# Substitutions in a minibinder against a helix-turn-helix DNA binding domain protein

The target was a helix-turn-helix DNA binding domain protein.

Target sequence: MSTYHYLECSCHNPPLTSDEEVEQHRGTETLEKVRELVRRRDVILPLVRAELVDYPDDRYLRNALTFLNDHEHCVIGLVTEYGERESIR

Starting binder sequence: QDERDFEEEIEEALRAMDVDDLMRIIRELFPDLADIAKMLVGSIKSDEKRKRFLIRLIKALMREANA

Predicted structure:
């Protein structure tokens, strides 16, 4: 069984969840890629804005970049389609 | 002056590398970002701009690690 994961922004009450999923994985696969993107967004987002003409074709990365860019100064977490939550930074 | 010279030496060394070499540095020093860096650089069509992106990324990550 696979599970969709979404980003959420804690600047809202209740927290605002991304409209589109940012990852799907099966079993015990790690979401370390998305976690590291969130952790390093202060480096990555300015470079993406400065250097990329278009976002990547990868749907999940595109959704994550869009959400993070709109919530740049907020505490970001992950939430599953079943409501399991993890705060990242 | 010495910090400026050191950064110039690092950038000069990175500019001598190709995209594959720069990606290898990212895989070795920042493994959890390697897949993302590959996907981001994959959206860039010019090798010159791919190198520029990766050099800027590596320099920024190194500055963050030393902060």
């Amino acid at each position: 069984m696979s599970t969709y994961h979404y980003l959420e922004c804690s600047c809202h009450n209740p927290p605002l969840t991304s409209d589109e999923e940012v990852e799907q994985h099966r079993g015990t696969e790690t979401l370390e890629k998305v976690r590291e993107l969130v952790r390093r967004r202060d480096v990555i987002l300015p470079l993406v804005r400065a250097e990329l003409v278009d976002y990547p074709d990868d749907r999940y990365l595109r959704n994550a970049l869009t959400f993070l860019n709109d919530h740049e100064h907020c505490v970001i977490g992950l939430v599953t389609e079943y409501g399991e939550r993890e705060s990242i930074r | 002056q010495d910090e400026r010279d050191f950064e110039e030496e690092i950038e000069e060394a990175l500019r001598a590398m190709d995209v594959d070499d720069l990606m290898r540095i990212i895989r070795e020093l920042f493994p959890d970002l390697a897949d993302i860096a590959k996907m981001l650089v994959g959206s860039i069509k010019s090798d010159e701009k791919r190198k520029r992106f990766l050099i800027r990324l590596i320099k920024a990550l190194m500055r963050e690690a030393n902060a």

All structures and outcomes are computed predictions of the interface and its quality, untested by experiment.

## Trial 1: Leu57Pro

Leu57Pro was predicted to be strongly deleterious relative to the starting design. In binder helix 4, Leu57 had packed against target Leu47, and with proline the binder could no longer be placed reliably. Proline lacks the backbone NH needed for helical hydrogen bonding, so it probably distorted the helix as well as removing a hydrophobic contact.

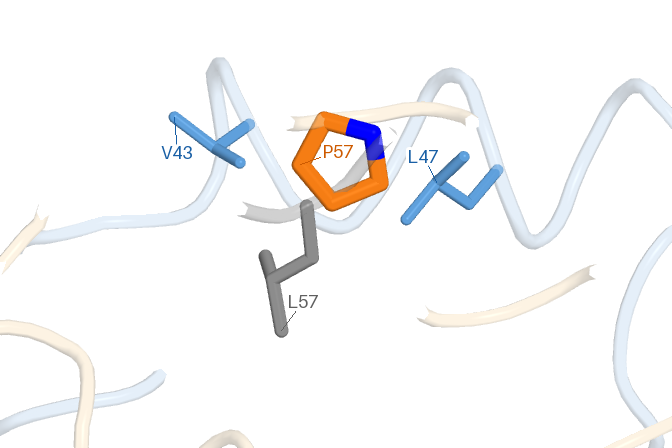
Leu57Pro beside target Val43 and Leu47, with the old side chain in gray, the new one in orange and target residues in blue. Dashes in these pictures mark polar contacts in a single prediction; only those that persist from model to model count as bonds in the text.

## Trial 2: Ile36Trp + Leu40Ala + Arg56Lys

The combination Ile36Trp + Leu40Ala + Arg56Lys was predicted to be strongly deleterious. In binder helix 3, Ile36 had contacted target Lys33 and Leu37, and Leu40 had contacted target Val48, Pro56 and Leu61. Binder Arg56, in helix 4, had formed a salt bridge with target Glu51. The variant had no dependable binding mode. Crowding by tryptophan or a gap left by alanine could account for this, but the effects were not separated.

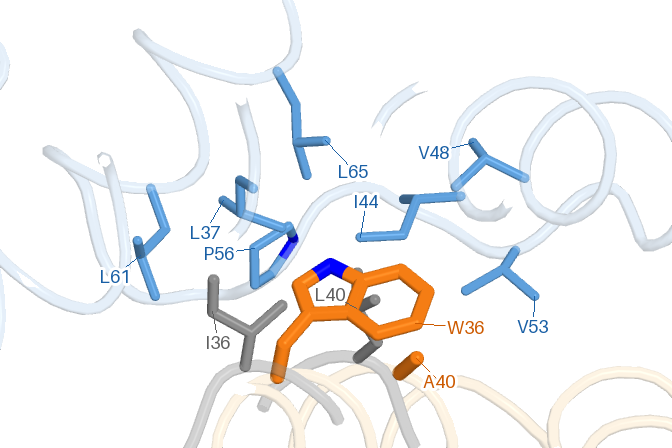
Ile36Trp and Leu40Ala among target residues including Leu37, Val48, Pro56 and Leu61.

## Trial 3: Leu61Gln

A large deleterious effect was predicted for Leu61Gln. Binder Leu61, in helix 4, had rested on target Arg40 and Val43, whereas glutamine only grazed Val43. The binder shifted, and new contacts from helix 3 did not compensate. A polar amide seemed a poor match for a surface formed by valine and the aliphatic stem of arginine.

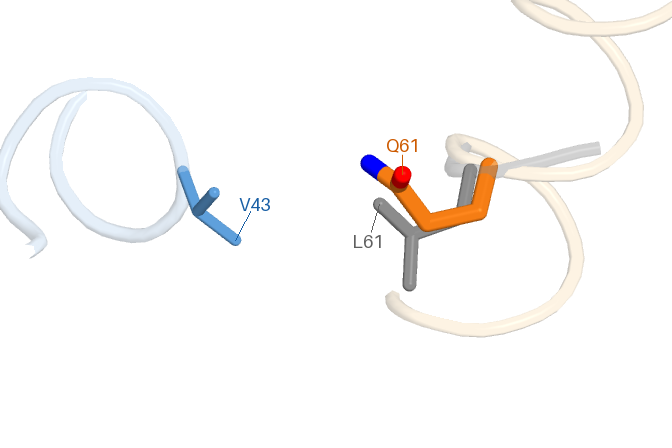
Leu61Gln near target Val43, with the old binder superimposed on the new pose.

## Trial 4: Ala60Ile

Ala60Ile was predicted to be deleterious. In binder helix 4, alanine had touched target Val43, and isoleucine also reached target Leu47. Contacts rearranged elsewhere: binder Leu40 gained target Ile44, but binder Leu33 lost target Glu36 and binder Met39 lost target Asp58. The bulkier, branched side chain may have acted as a wedge, adding local contact at the expense of the overall fit.

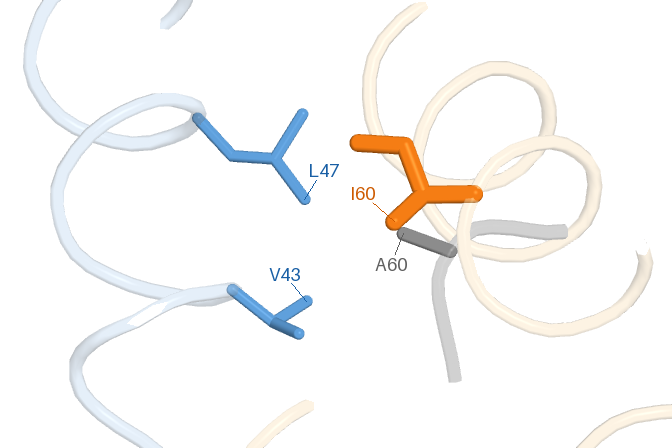
Ala60Ile with target Val43 and Leu47.

## Trial 5: Met39Tyr + Phe53Asn + Glu64Gln

Together, Met39Tyr + Phe53Asn + Glu64Gln were predicted to be strongly deleterious, and the starting design remained the current lead. Binder Met39 had packed against target Lys33, Asp58 and Leu61. In binder helix 4, Phe53 had covered target Leu47, Glu51 and Leu52, while Glu64 had paired with target Arg40. No reliable complex emerged for the variant. Removing an aromatic ring from the target leucines was a plausible cause, though not one tested alone.

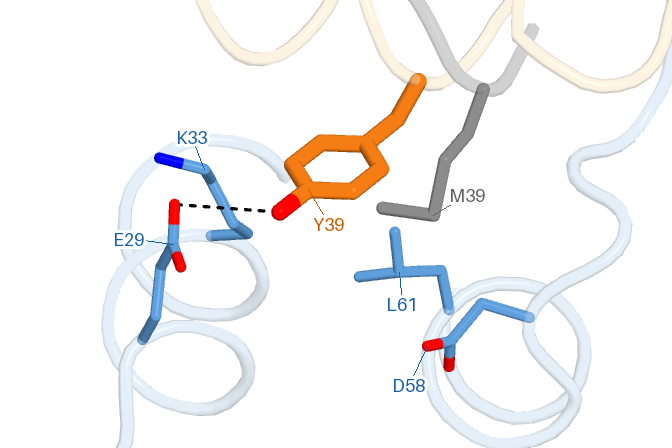
Met39Tyr with target Glu29, Lys33, Asp58 and Leu61.

## Trial 6: Ala60Gly

Ala60Gly was predicted to be beneficial, and the variant became the current lead. Glycine gave up most of alanine's contact with target Val43, while binder Ile36 gained packing against target Leu61. Taken with the isoleucine result, this suggested that less bulk at position 60 let the binder seat better, despite glycine's low helix propensity. Binder Glu64 approached the similarly charged target Asp42 in both variants, so that change did not explain their opposite outcomes.

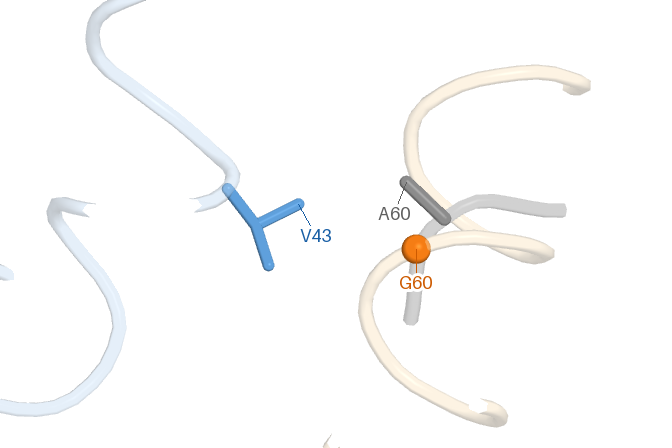
Ala60Gly next to target Val43.

## Trial 7: Leu33Met

Compared with the current lead, Leu33Met was predicted to be deleterious. Both side chains, in binder helix 3, packed against target Glu36, Arg40 and Ile44. The losses lay nearby, where binder Asp32 no longer packed against target Glu32 and binder Ile36 lost target Leu61. The longer, more flexible methionine may have positioned the helix less well.

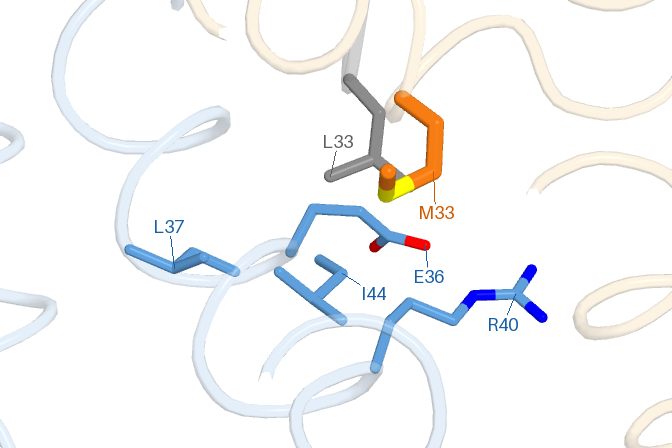
Leu33Met with target Glu36, Leu37, Arg40 and Ile44.

## Trial 8: Met39Gln + Ser43Lys + Asp47Glu

Met39Gln + Ser43Lys + Asp47Glu was predicted to be beneficial, and all three substitutions joined Ala60Gly in the current lead. At the end of binder helix 3, Ser43 had only brushed a target loop. Lysine lay along target Leu52, Asp54, Tyr55 and Pro56 and formed a salt bridge with target Asp57. Binder Gln39 kept methionine's contacts with target Asp58 and Leu61 and added Pro56. Binder position 47, in helix 4, made no persistent contact in either form.

Elsewhere, binder Leu40 exchanged target Leu61 for Leu52, and the charges of binder Asp32 and target Glu36 were no longer close. Lysine's long stem and positive tip appeared well suited to the acidic loop, although this trial could not apportion the gain.

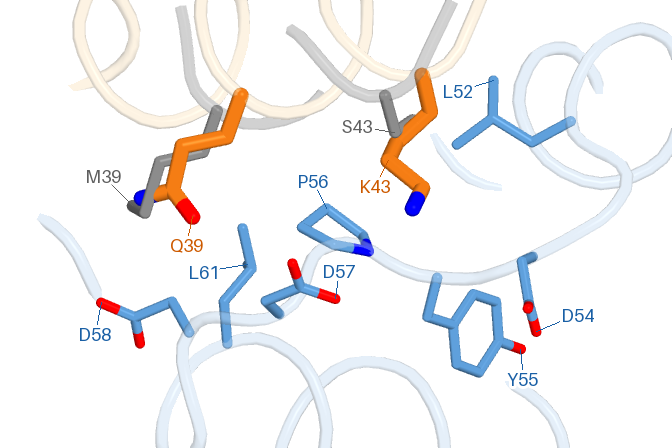
Ser43Lys and Met39Gln with target Leu52, Asp54, Tyr55, Pro56, Asp57, Asp58 and Leu61.

## Trial 9: Glu3Gln + Asp32Gly + Glu64Leu

A deleterious effect was predicted for Glu3Gln + Asp32Gly + Glu64Leu. Binder position 3, in helix 1, stayed out of the interface. In helix 3, Gly32 removed a likely repulsion from target Glu32 but gave up aspartate's packing against target Glu32 and Glu36. Binder Leu64 still touched target Val43 but could not form the salt bridge with target Arg40. Binder Leu40, Lys43 and Ile44 all lost target Leu52, and these combined losses apparently outweighed a new salt bridge between binder Asp35 and target Lys33.

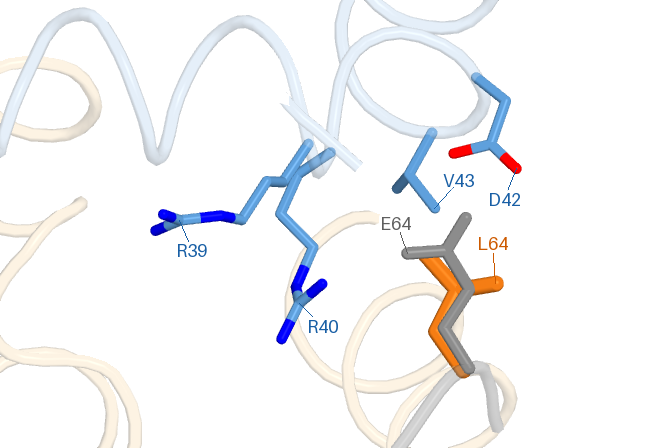
Glu64Leu with target Arg39, Arg40, Asp42 and Val43.

## Trial 10: Gln39Trp

Gln39Trp was predicted to be strongly deleterious. Binder Gln39 had contacted target Pro56, Asp58 and Leu61, whereas tryptophan kept Leu61 but left the loop for target Lys33. Binder Ile36 also lost target Leu61, and binder Leu40 lost target Pro56. The large indole ring probably could not fit beside the loop without displacing its neighbours in helix 3.

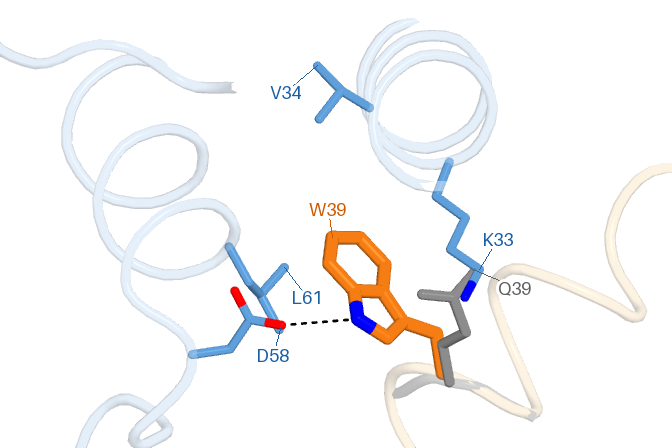
Gln39Trp with target Lys33, Val34, Asp58 and Leu61, the old binder overlaid on the new pose.

## Trial 11: Glu3Gln + Asp5Glu + Glu9Ala

Glu3Gln + Asp5Glu + Glu9Ala was predicted to be neutral and was not retained. These positions in binder helix 1 made no lasting contact with the target before or after substitution. The result also made Glu3Gln an unlikely source of the decline in trial 9.

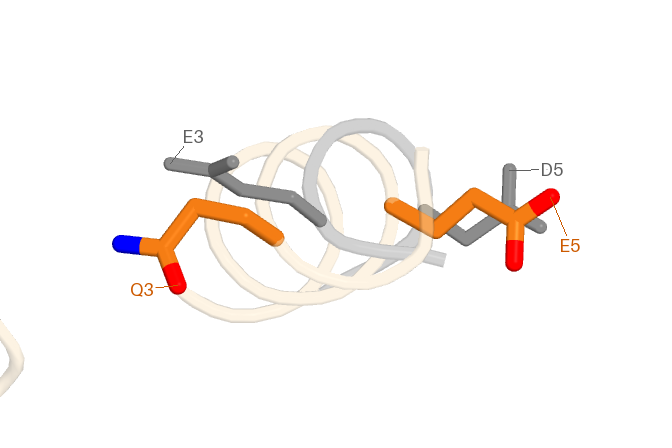
Glu3Gln and Asp5Glu, with no target residue close enough to show.

## Trial 12: Asp2Ser

The prediction for Asp2Ser was neutral, leaving the current lead in place. Neither aspartate nor serine engaged the target from the start of binder helix 1, so this charge appeared dispensable.

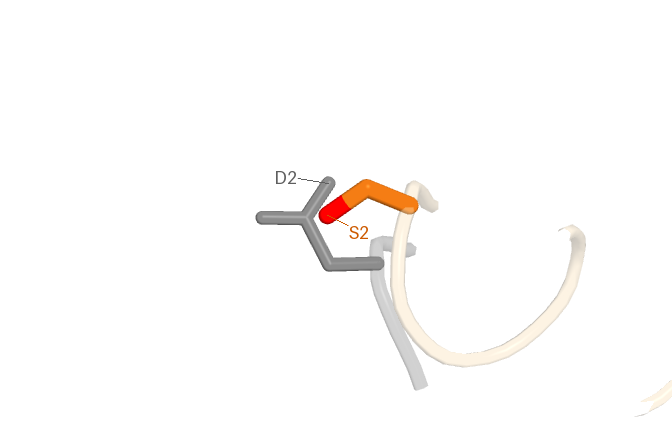
Asp2Ser, with no target residue nearby.

## Trial 13: Ile10Leu

Ile10Leu was predicted to be neutral and was not carried forward. It exchanged one hydrophobic isomer for another in binder helix 1, and neither made a sustained contact with the target.

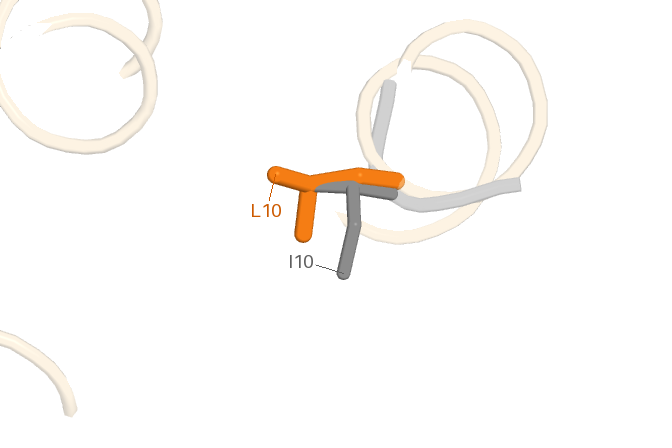
Ile10Leu, too far from the target for any of its residues to appear.

## Trial 14: Lys43His

The single substitution Lys43His was predicted to be deleterious. Histidine retained target Leu52 and Pro56 but lost Asp54 and Tyr55, and a hydrogen bond to the backbone of target Asp57 replaced the salt bridge. Binder Gln39 lost target Pro56, while binder Asp35 gained a salt bridge with target Lys33. By isolating position 43, this trial supported the inference that lysine's reach and charge mattered at the loop.

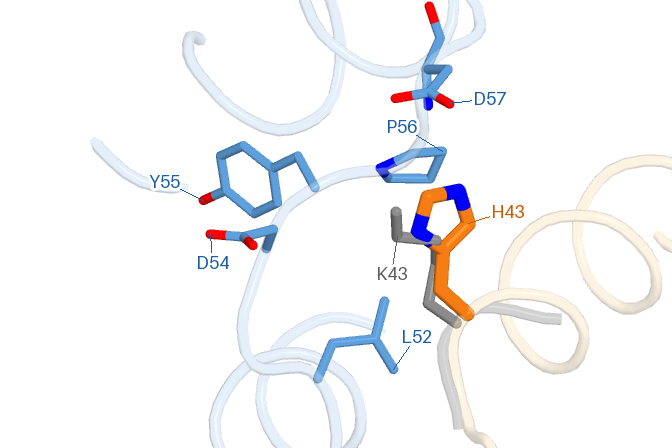
Lys43His with target Leu52, Asp54, Tyr55, Pro56 and Asp57.

## Trial 15: Arg52Lys

Arg52Lys had a neutral predicted effect, and arginine was kept. From binder helix 4, either residue formed a salt bridge with target Glu51, suggesting that a long, positive side chain sufficed there.

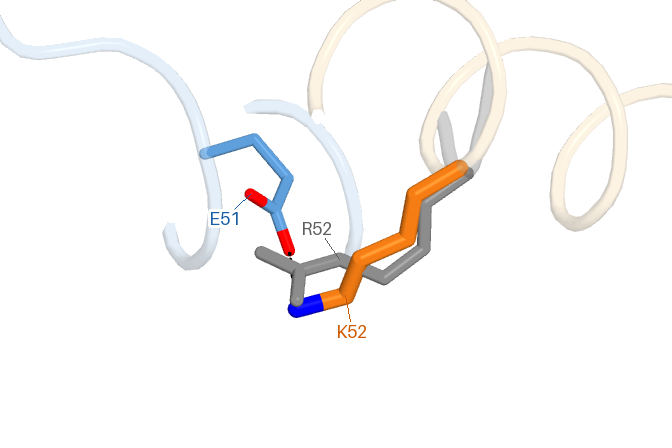
Arg52Lys opposite target Glu51.

## Trial 16: Ile44Leu + Leu57Phe + Leu61Pro

Ile44Leu + Leu57Phe + Leu61Pro was predicted to be strongly deleterious. In the loop between binder helices 3 and 4, Leu44 kept target Leu52 and added Glu51. Binder Phe57 kept target Leu47 and added target Ile44. Binder Pro61, however, scarcely reached target Arg40 and Val43, and helix 3 lost contacts with target Ile44, Tyr55 and Pro56. Proline within helix 4 was the likeliest cause, given the sensitivity of position 61 in trial 3, but crowding by phenylalanine could not be excluded.

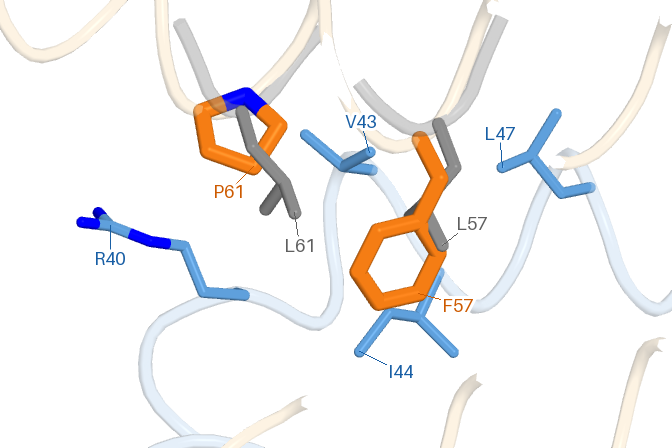
Leu57Phe and Leu61Pro with target Arg40, Val43, Ile44 and Leu47.

## Trial 17: Phe6Arg + Ile44Leu + Glu64Gln

In combination, Phe6Arg + Ile44Leu + Glu64Gln were predicted to be neutral and were not adopted. Binder position 6, in helix 1, remained outside the interface, and binder Leu44 again added target Glu51 to its contact with Leu52. Binder Gln64 stayed against target Val43, traded the salt bridge with target Arg40 for a hydrogen bond, and removed a negative charge beside target Asp42. These changes may have offset one another. The result pointed away from Glu64Gln and Ile44Leu as the main causes of the declines in trials 5 and 16.

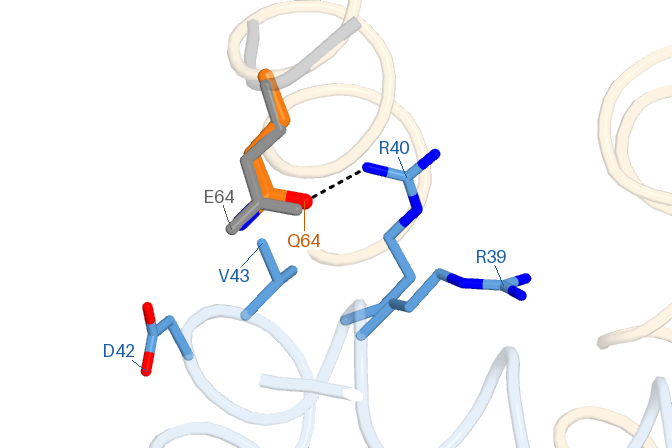
Glu64Gln with target Arg39, Arg40, Asp42 and Val43.

## Final design: Met39Gln + Ser43Lys + Asp47Glu + Ala60Gly

The best design overall came from trial 8. Its four substitutions were together predicted to be strongly beneficial relative to the starting design, and its interface was modelled with confidence.

Final binder sequence: QDERDFEEEIEEALRAMDVDDLMRIIRELFPDLADIAKQLVGKIKSEEKRKRFLIRLIKGLMREANA

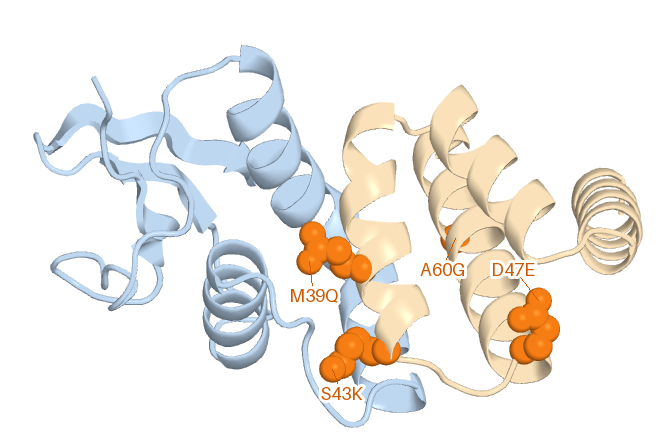
The final complex, with the target in pale blue, the binder in pale orange and side chains that differ from the start as orange spheres.

The predictions favored a binder that engaged the target through helices 3 and 4. Hydrophobic side chains formed the core of the interface: binder Leu33, Ile36, Leu40, Ile44, Phe53, Leu57 and Leu61 covered a target surface that included Leu37, Val43, Ile44, Leu47, Val48, Leu52 and Leu61. Around this core, the preferred design placed Lys43 along the target's acidic loop, with the moderately sized Gln39 beside it. Positive residues at binder positions 52 and 56 faced target Glu51, and a salt-bridge or hydrogen-bond partner at position 64 faced target Arg40. Binder position 60 did best with minimal bulk, while the substitutions tried only in helix 1 made little difference.

The predictions argued against proline in binder helix 4, tryptophan at position 39, isoleucine at 60, methionine at 33, histidine at 43 and polar glutamine at 61. They favored added reach, as at position 43, where it left the packing of both helices largely intact.